Mutating a minibinder against an S24/S26 family peptidase

The target, an S24/S26 family peptidase from Opitutaceae: MSLSQKIFTCIALAVFASSAATASHSASVKPVKWVRGIYVAETPAPKLIPENIVWSVAEAAAKAVKGTTLRGNGQSMQPLYQPGTVLVIAPSKFDDLKRGQTVVYYNSDSRPVAHVLVAKCKTGWRVAGLNNRAHDDEGVTSRNLFGVVIEAYQPINTTAVASAR

The starting design, a minibinder of 78 residues: MSEEEREARRLLEEAARRGAKARLERDERFFRLEVELGPGRYLVFPKRLNPDKPPEEARRDLEEHMRLVRELYDEAFA

The two are predicted to dock like this:
Amino acid sequence: MSLSQKIFTCIALAVFASSAATASHSASVKPVKWVRGIYVAETPAPKLIPENIVWSVAEAAAKAVKGTTLRGNGQSMQPLYQPGTVLVIAPSKFDDLKRGQTVVYYNSDSRPVAHVLVAKCKTGWRVAGLNNRAHDDEGVTSRNLFGVVIEAYQPINTTAVASAR
Amino acid sequence: MSEEEREARRLLEEAARRGAKARLERDERFFRLEVELGPGRYLVFPKRLNPDKPPEEARRDLEEHMRLVRELYDEAFA
Repeated sequence: MSLSQKIFTCIALAVFASSAATASHSASVKPVKWVRGIYVAETPAPKLIPENIVWSVAEAAAKAVKGTTLRGNGQSMQPLYQPGTVLVIAPSKFDDLKRGQTVVYYNSDSRPVAHVLVAKCKTGWRVAGLNNRAHDDEGVTSRNLFGVVIEAYQPINTTAVASAR
Repeated sequence: MSEEEREARRLLEEAARRGAKARLERDERFFRLEVELGPGRYLVFPKRLNPDKPPEEARRDLEEHMRLVRELYDEAFA
């Protein structure tokens, strides 16, 4: 049994024990988003790849799984993914999703968002950026799921060795 | 510095001795501990703080949170 599974089991038990009066708090939980939401993110560590080949490497990896490449933007997955990281996204069924995976889903503005699966709820998965203090306003459902991040490549500039940030 | 913040900083020091990256992010509304367990693996302990809560209740709530943090942190590195 993996360490992640033991941690998730302990967190789940503690959360259930501390929420014995859940019915009285259901309405107040929505704006807080993450009452006591401890989680483990288990997502591919970025591989450093020279900028001039990063795209070809990522596209080859995507082809191998009939997936897609996306370039990440923003800071919501720091410290793991820096802006400009190239992600390889494999198709996945909603029912195969596991807590701790990083998924790409389309938000209500039809923009792809890459965030971590925190908790399964009645309406889908609650997700959050690793660097964010609140979960996303939306959950991941079978309708908006794009896929699972299986590889990540962080481009580096080989002519400026110390420019890795 | 509160007792709970001192405990969190002890956890940061213990993580550093194991070669693990860890950080505490806090302000009046958040107390968030994050520990790297390995490449691409992060254990995250988010905690919202409510500055309008009675101080005694707020302290006990954070104390209970830190007991859970310690337990899960120790299990993660067992």

The site centered on a target strand, R36 to E42, and nearby loops carrying P79, L80 and L130 to R133. The binder had two helices and three strands, and its third strand paired with the target strand through backbone hydrogen bonds. Its first two strands reached the loop around target R133, while its second helix covered target I38. All structures and binding effects described here were computed, and none was tested in the laboratory.

Swapping in P39L/Y42F made the starting design a weaker binder in the prediction. Binder P39, in the loop before the third strand, had only grazed target A45. Binder Y42, on that strand, had paired with target A41 and rested against P79, L80 and L130. The mutant could not be placed reliably, so the cost of losing the rigid proline could not be separated from that of losing the tyrosine hydroxyl. The start remained the working design.

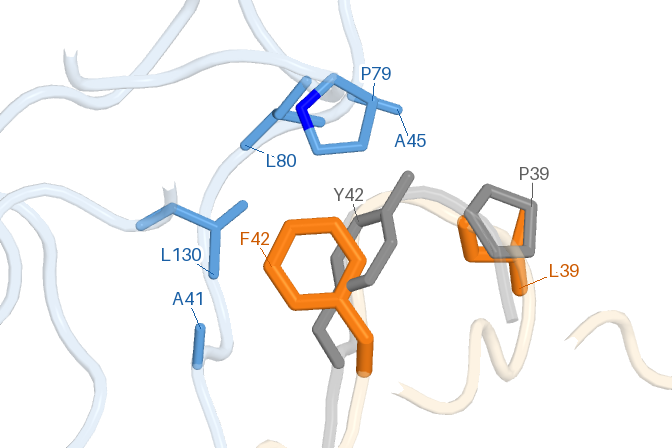
P39L/Y42F with target A41, A45, P79, L80 and L130, showing old side chains in gray, new ones in orange and target residues in blue. Only one of the repeated predictions is pictured each time, with dashes for its possible hydrogen bonds; the text goes by what most predictions agree on, which may be fewer bonds.

With P39F alone, predicted binding deteriorated, and no dependable binding arrangement emerged. Since the proline had hardly met the target, its value may have lain in shaping the binder's loop. It was retained.

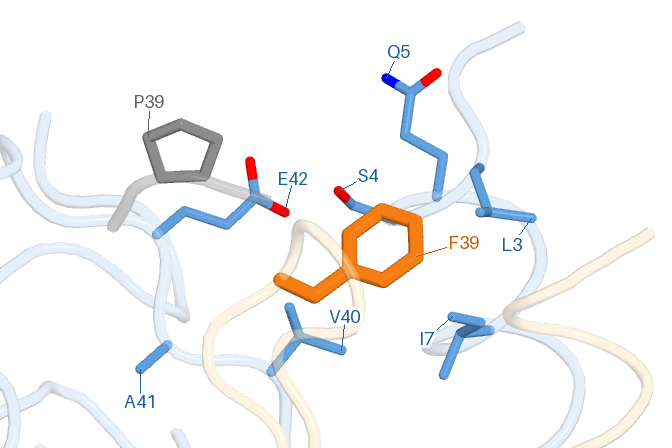
P39F with target residues including V40, A41 and E42.

Given K47Y/A76V, modeled binding dropped. Binder K47, on the third strand, had sat near the similarly positive target R36, while A76, on the second helix, had no lasting contact. Removing a repulsion might have helped, but this pair left the binder's placement uncertain, with no contacts to explain the loss. Neither mutation was kept.

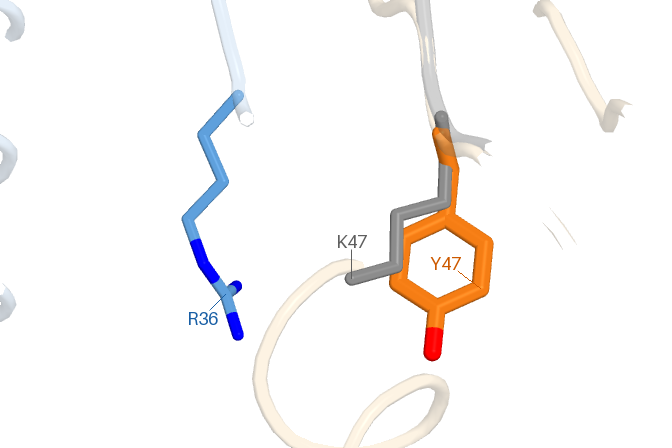
K47Y with target R36.

The prediction placed P46T far above the working design. On the binder's third strand, proline had lain against target W34, G37 and I38. Threonine formed a backbone hydrogen bond with G37 and leaned on R133. Proline lacks a backbone NH, whereas threonine has one and suits strands, so the gain plausibly came from longer strand pairing. The binder also shifted: its V69 replaced L72 against target I38, and its D27 lost a salt bridge to target R133. This became the working design.

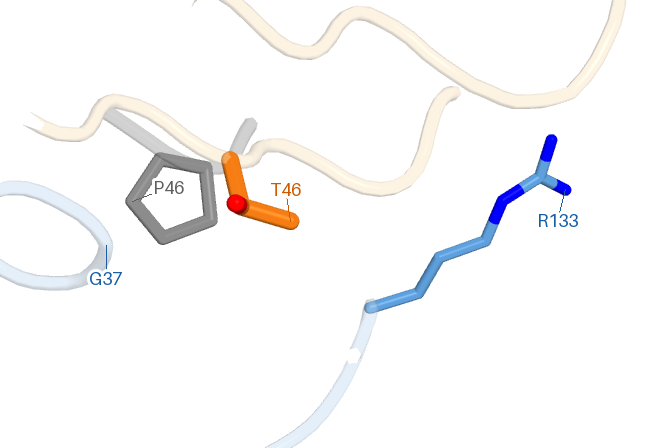
P46T with target G37 and R133.

Introducing F45Y/H65W left a binder predicted to be much weaker. On the third strand, tyrosine met target I38 as phenylalanine had, and on the second helix, tryptophan lay against target G37 and I38. Binder D27 regained its salt bridge, but T46 came away from target R133. The larger rings may have crowded the paired strands, and both were discarded.

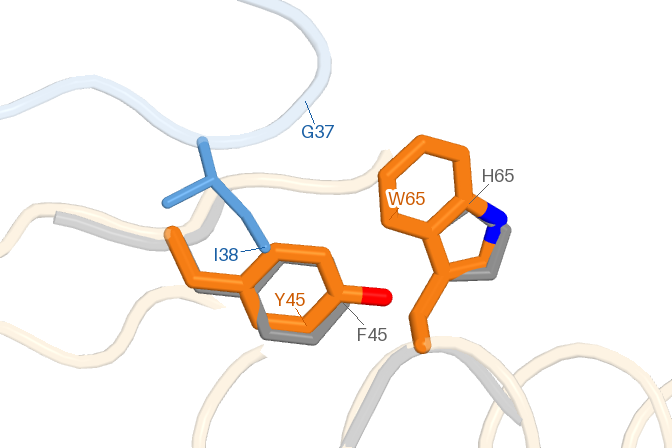
F45Y/H65W with target G37 and I38.

With F30Q/G40K, computed binding deteriorated sharply. Binder F30, on the second strand, had rested on target R133, and G40, in the following loop, had made a backbone hydrogen bond with target T43. No trustworthy complex emerged. Losing either the aromatic ring or the flexible glycine could have been responsible, and the working design kept both.

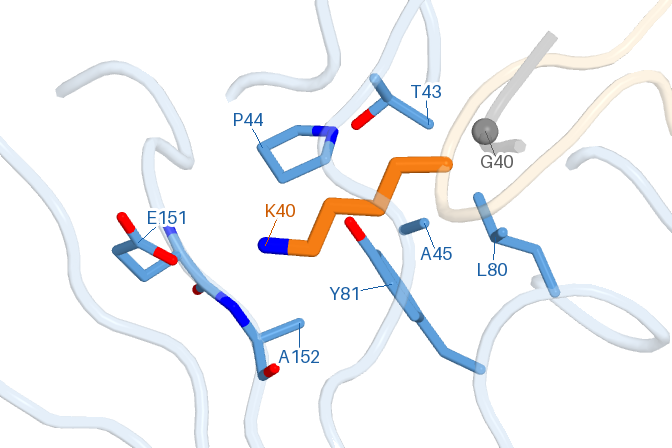
G40K with target residues including T43, P44 and A45.

Predicted binding also fell steeply with G40Q alone. Glutamine preserved the backbone bond to target T43 and added contact with P44, but binder R23 lost its hydrogen bond to target N131. Glycine can adopt backbone angles that strain other residues, and a loop needing those angles would fit both replacements at this position. G40 stayed.

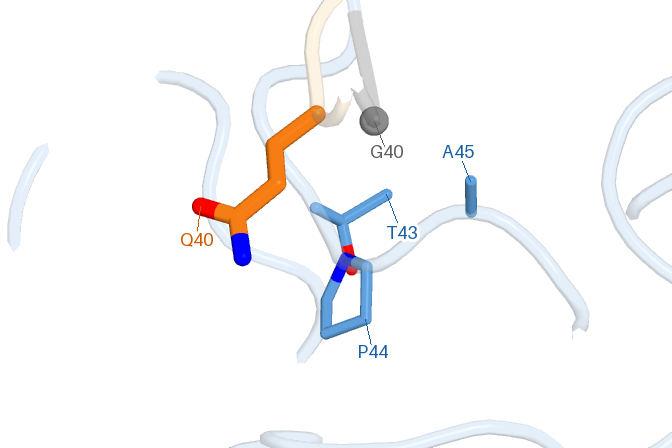
G40Q with target T43, P44 and A45.

Modeling put R48M far below the working design. Arginine at this third-strand position had no persistent target contact, while methionine settled against target R133. The contacts did not explain the decline, a reminder that touching more of the target need not improve a design. The mutation was dropped.

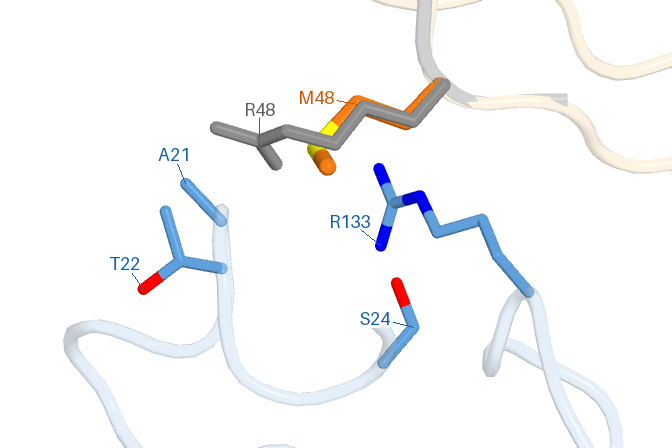
R48M with target A21, T22, S24 and R133.

Swapping in R32Y produced a much weaker predicted binder. From the second strand, binder R32 had hydrogen-bonded to the backbone of target L130 and N132; with tyrosine, the binder had no reliable placement. Arginine's long side chain can donate hydrogen bonds to several carbonyls at once, which a stiff ring with a lone hydroxyl probably could not reproduce. R32 was retained.

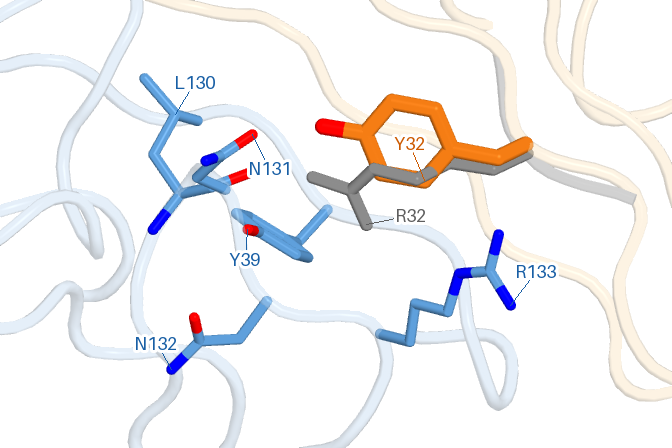
R32Y with target Y39 and L130 to R133.

With L12M/D61E, predicted binding improved over the working design. Neither binder position, 12 on the first helix or 61 on the second, held a steady target contact before or after. Binder D27 recovered its salt bridge to target R133, but that had also happened with the unfavorable F45Y/H65W, so the contacts offered little explanation. Both mutations joined P46T in the working design.

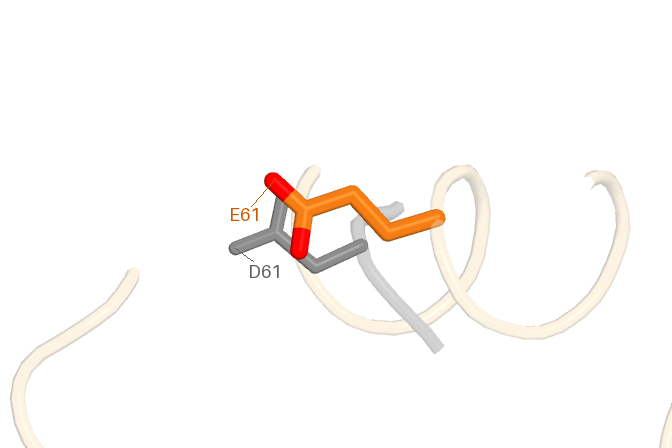
D61E, with no target residue near enough to draw.

Given A15T/H65D, modeled binding rose. Position 15, on the binder's first helix, remained out of steady contact. At binder position 65, histidine had rested against target R36, and aspartate kept that contact while adding a salt bridge. Binder R48 gained a backbone hydrogen bond with target V35, extending the strand pairing. Binder T46 settled onto target G37 and exchanged its packing on R133 for a hydrogen bond to that residue's backbone. Pairing an acid with R36 seemed the likelier cause, although H65D was never tried alone. Both mutations were carried forward.

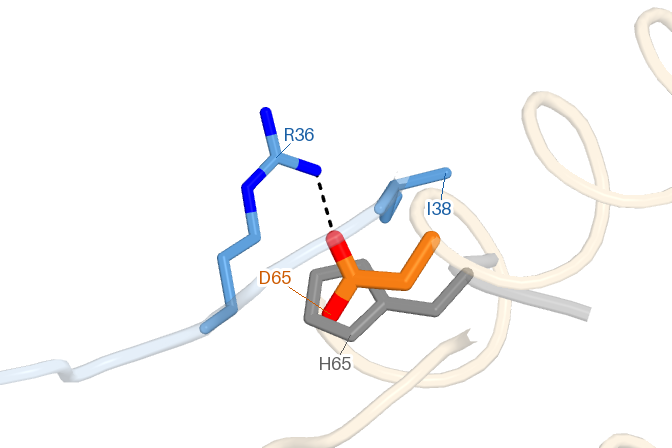
H65D with target R36 and I38.

The prediction ranked F30E/K47G far below this working design. Glutamate replaced the ring's packing on target R133 with a salt bridge, and glycine gave up lysine's glancing contact with target V35 and R36. Binder R41 gained a salt bridge to target E42, and D65 touched target I38. However, binder T46 lost its G37 packing and R133 hydrogen bond, and R48 lost its bond to V35. Glycine may have loosened the strand more than new charge pairs could offset, though the missing ring was also a suspect. The pair was set aside.

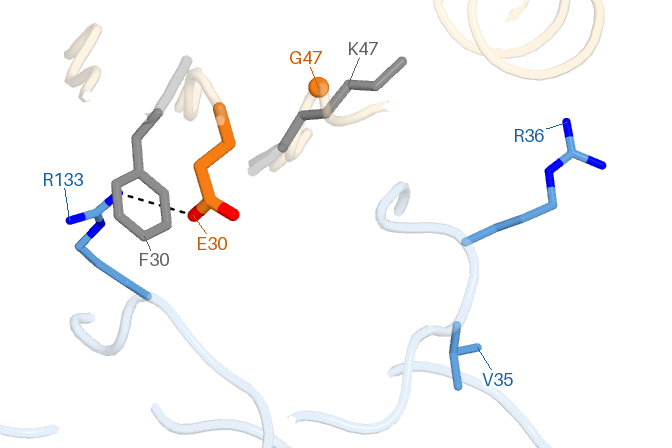
F30E/K47G with target V35, R36 and R133.

Introducing F30V/R48Q left the binder weaker in the model. Valine still reached target R133, but glutamine did not maintain the backbone bond to target V35, suggesting that even backbone pairing depended on the surrounding side chains. Binder T46 again lost its G37 packing and R133 hydrogen bond. The working design was unchanged.

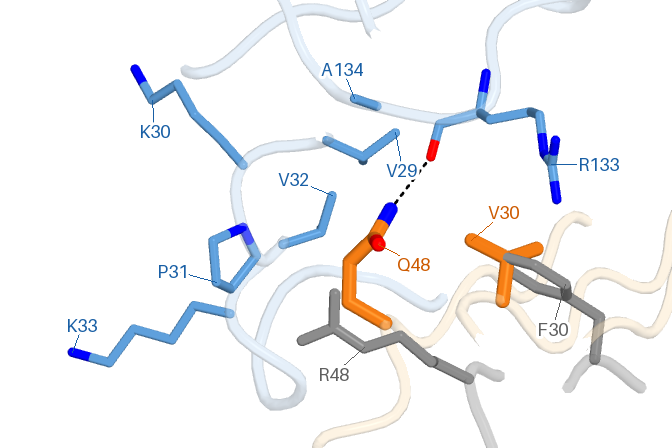
F30V/R48Q with target V29 to K33, R133 and A134.

With K47Q/R48Q, expected binding deteriorated. Binder Q47 made no lasting contact, and Q48 merely brushed target V32 and W34 instead of pairing with V35. The same T46 contacts disappeared. Removing positive charge near target R36 thus brought no net benefit, perhaps because this end of the strand became less well seated. Neither glutamine was kept.

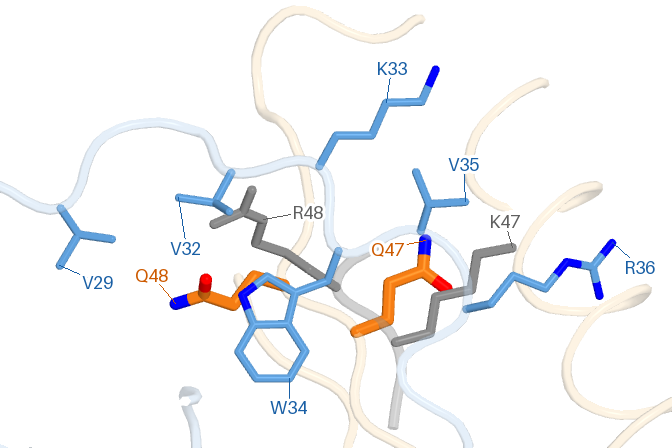
K47Q/R48Q with target V29 and V32 to R36.

Computed binding dropped with F30V/K47Q as well. Valine stayed against target R133, and glutamine lost lysine's light touch on target V35 and R36. Binder R48 kept its backbone bond this time, yet T46 still lost its G37 packing and R133 hydrogen bond. Preserving the V35 pairing was apparently not enough, and the design was not adopted.

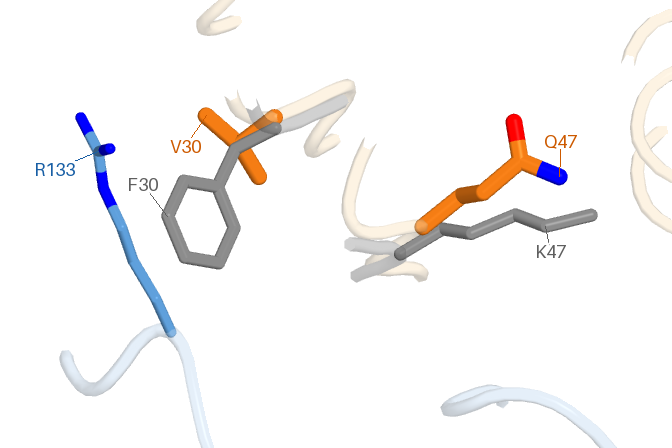
F30V/K47Q with target R133.

Modeling placed T46L far below the working design. Leucine kept the backbone bond to target G37 and lay against R133 and A134, but gave up the packing on W34 and G37 and the hydrogen bond to R133. Binder R48 also came unpaired from V35, and new contacts of binder R32 with target N131 and binder L68 with target R36 did not compensate. Because leucine also has a backbone NH, threonine's advantage here probably lay in its hydroxyl and compact, branched shape. T46 stayed.

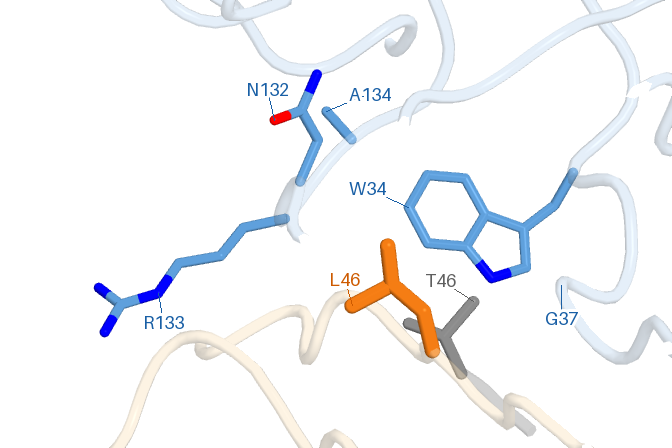
T46L with target W34, G37 and N132 to A134.

Swapping in F30V alone gave a weaker predicted binder. Valine still touched target R133, but binder T46 lost its G37 packing and R133 hydrogen bond, so this mutation sufficed to cause those losses. A broad aromatic face may have held the target arginine in a position that suited T46. The phenylalanine was kept.

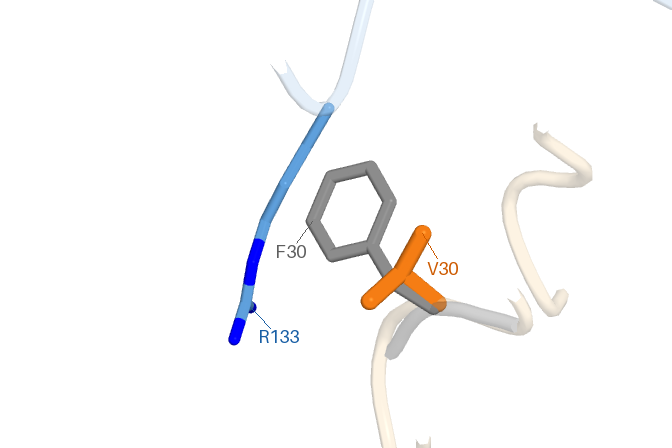
F30V with target R133.

With V44L/D65E, predicted binding deteriorated greatly. On the third strand, leucine preserved valine's backbone bond and packing with target Y39 and also reached L130, while glutamate preserved the salt bridge to target R36. However, binder Y42 lost contact with L130, and T46 traded its G37 packing and R133 hydrogen bond for packing on R133. Binder R32 gained contact with target N131. Either longer side chain may have nudged its neighbors out of place, and neither was kept.

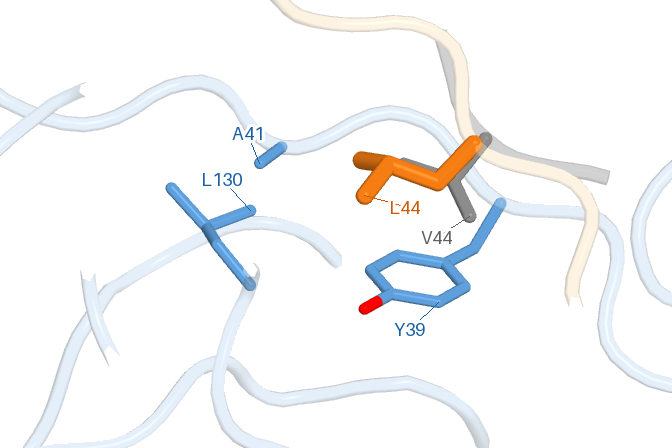
V44L with target Y39, A41 and L130.

The best design overall carried L12M/A15T/P46T/D61E/H65D and was predicted to bind far better than the start, with a confidently modeled interface.

Its sequence: MSEEEREARRLMEETARRGAKARLERDERFFRLEVELGPGRYLVFTKRLNPDKPPEEARRELEEDMRLVRELYDEAFA

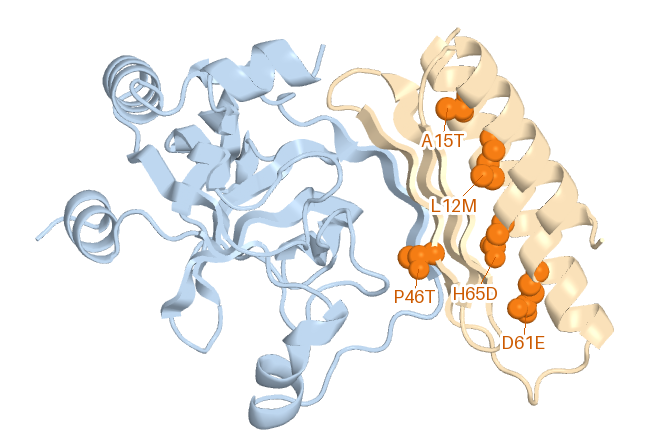
The whole final complex, with the target in pale blue, the binder in pale orange and side chains that differ from the start as orange spheres.

Above all, the predictions favored a binder strand paired along the target's backbone, with binder G40, Y42, V44, T46 and R48 meeting target T43, A41, Y39, G37 and V35, respectively. Position 46 gave the clearest lesson: threonine, offering both a backbone NH and a small polar side chain, did far better than proline or leucine. Hydrophobic contacts flanked the pairing, with binder Y42 against target P79, L80 and L130, binder L37 against target V40, and binder F45, L68 and V69 around target I38.

At the target's R133 loop, the favored binder offered an aromatic ring at 30, an acid at 25 to pair with R133, and an arginine at 32 to bond to the loop's backbone. Opposite target R36 it offered an aspartate at 65, though that evidence came from a double mutation. The predictions argued against replacing P39 or G40 in the binder's loop, shrinking F30, or giving up R32 or R48. Less directly, paired mutations cautioned against replacing K47 or adding bulk at 44, 45 and 65. Extra packing or another salt bridge did not pay off in designs that disturbed the final fit around T46.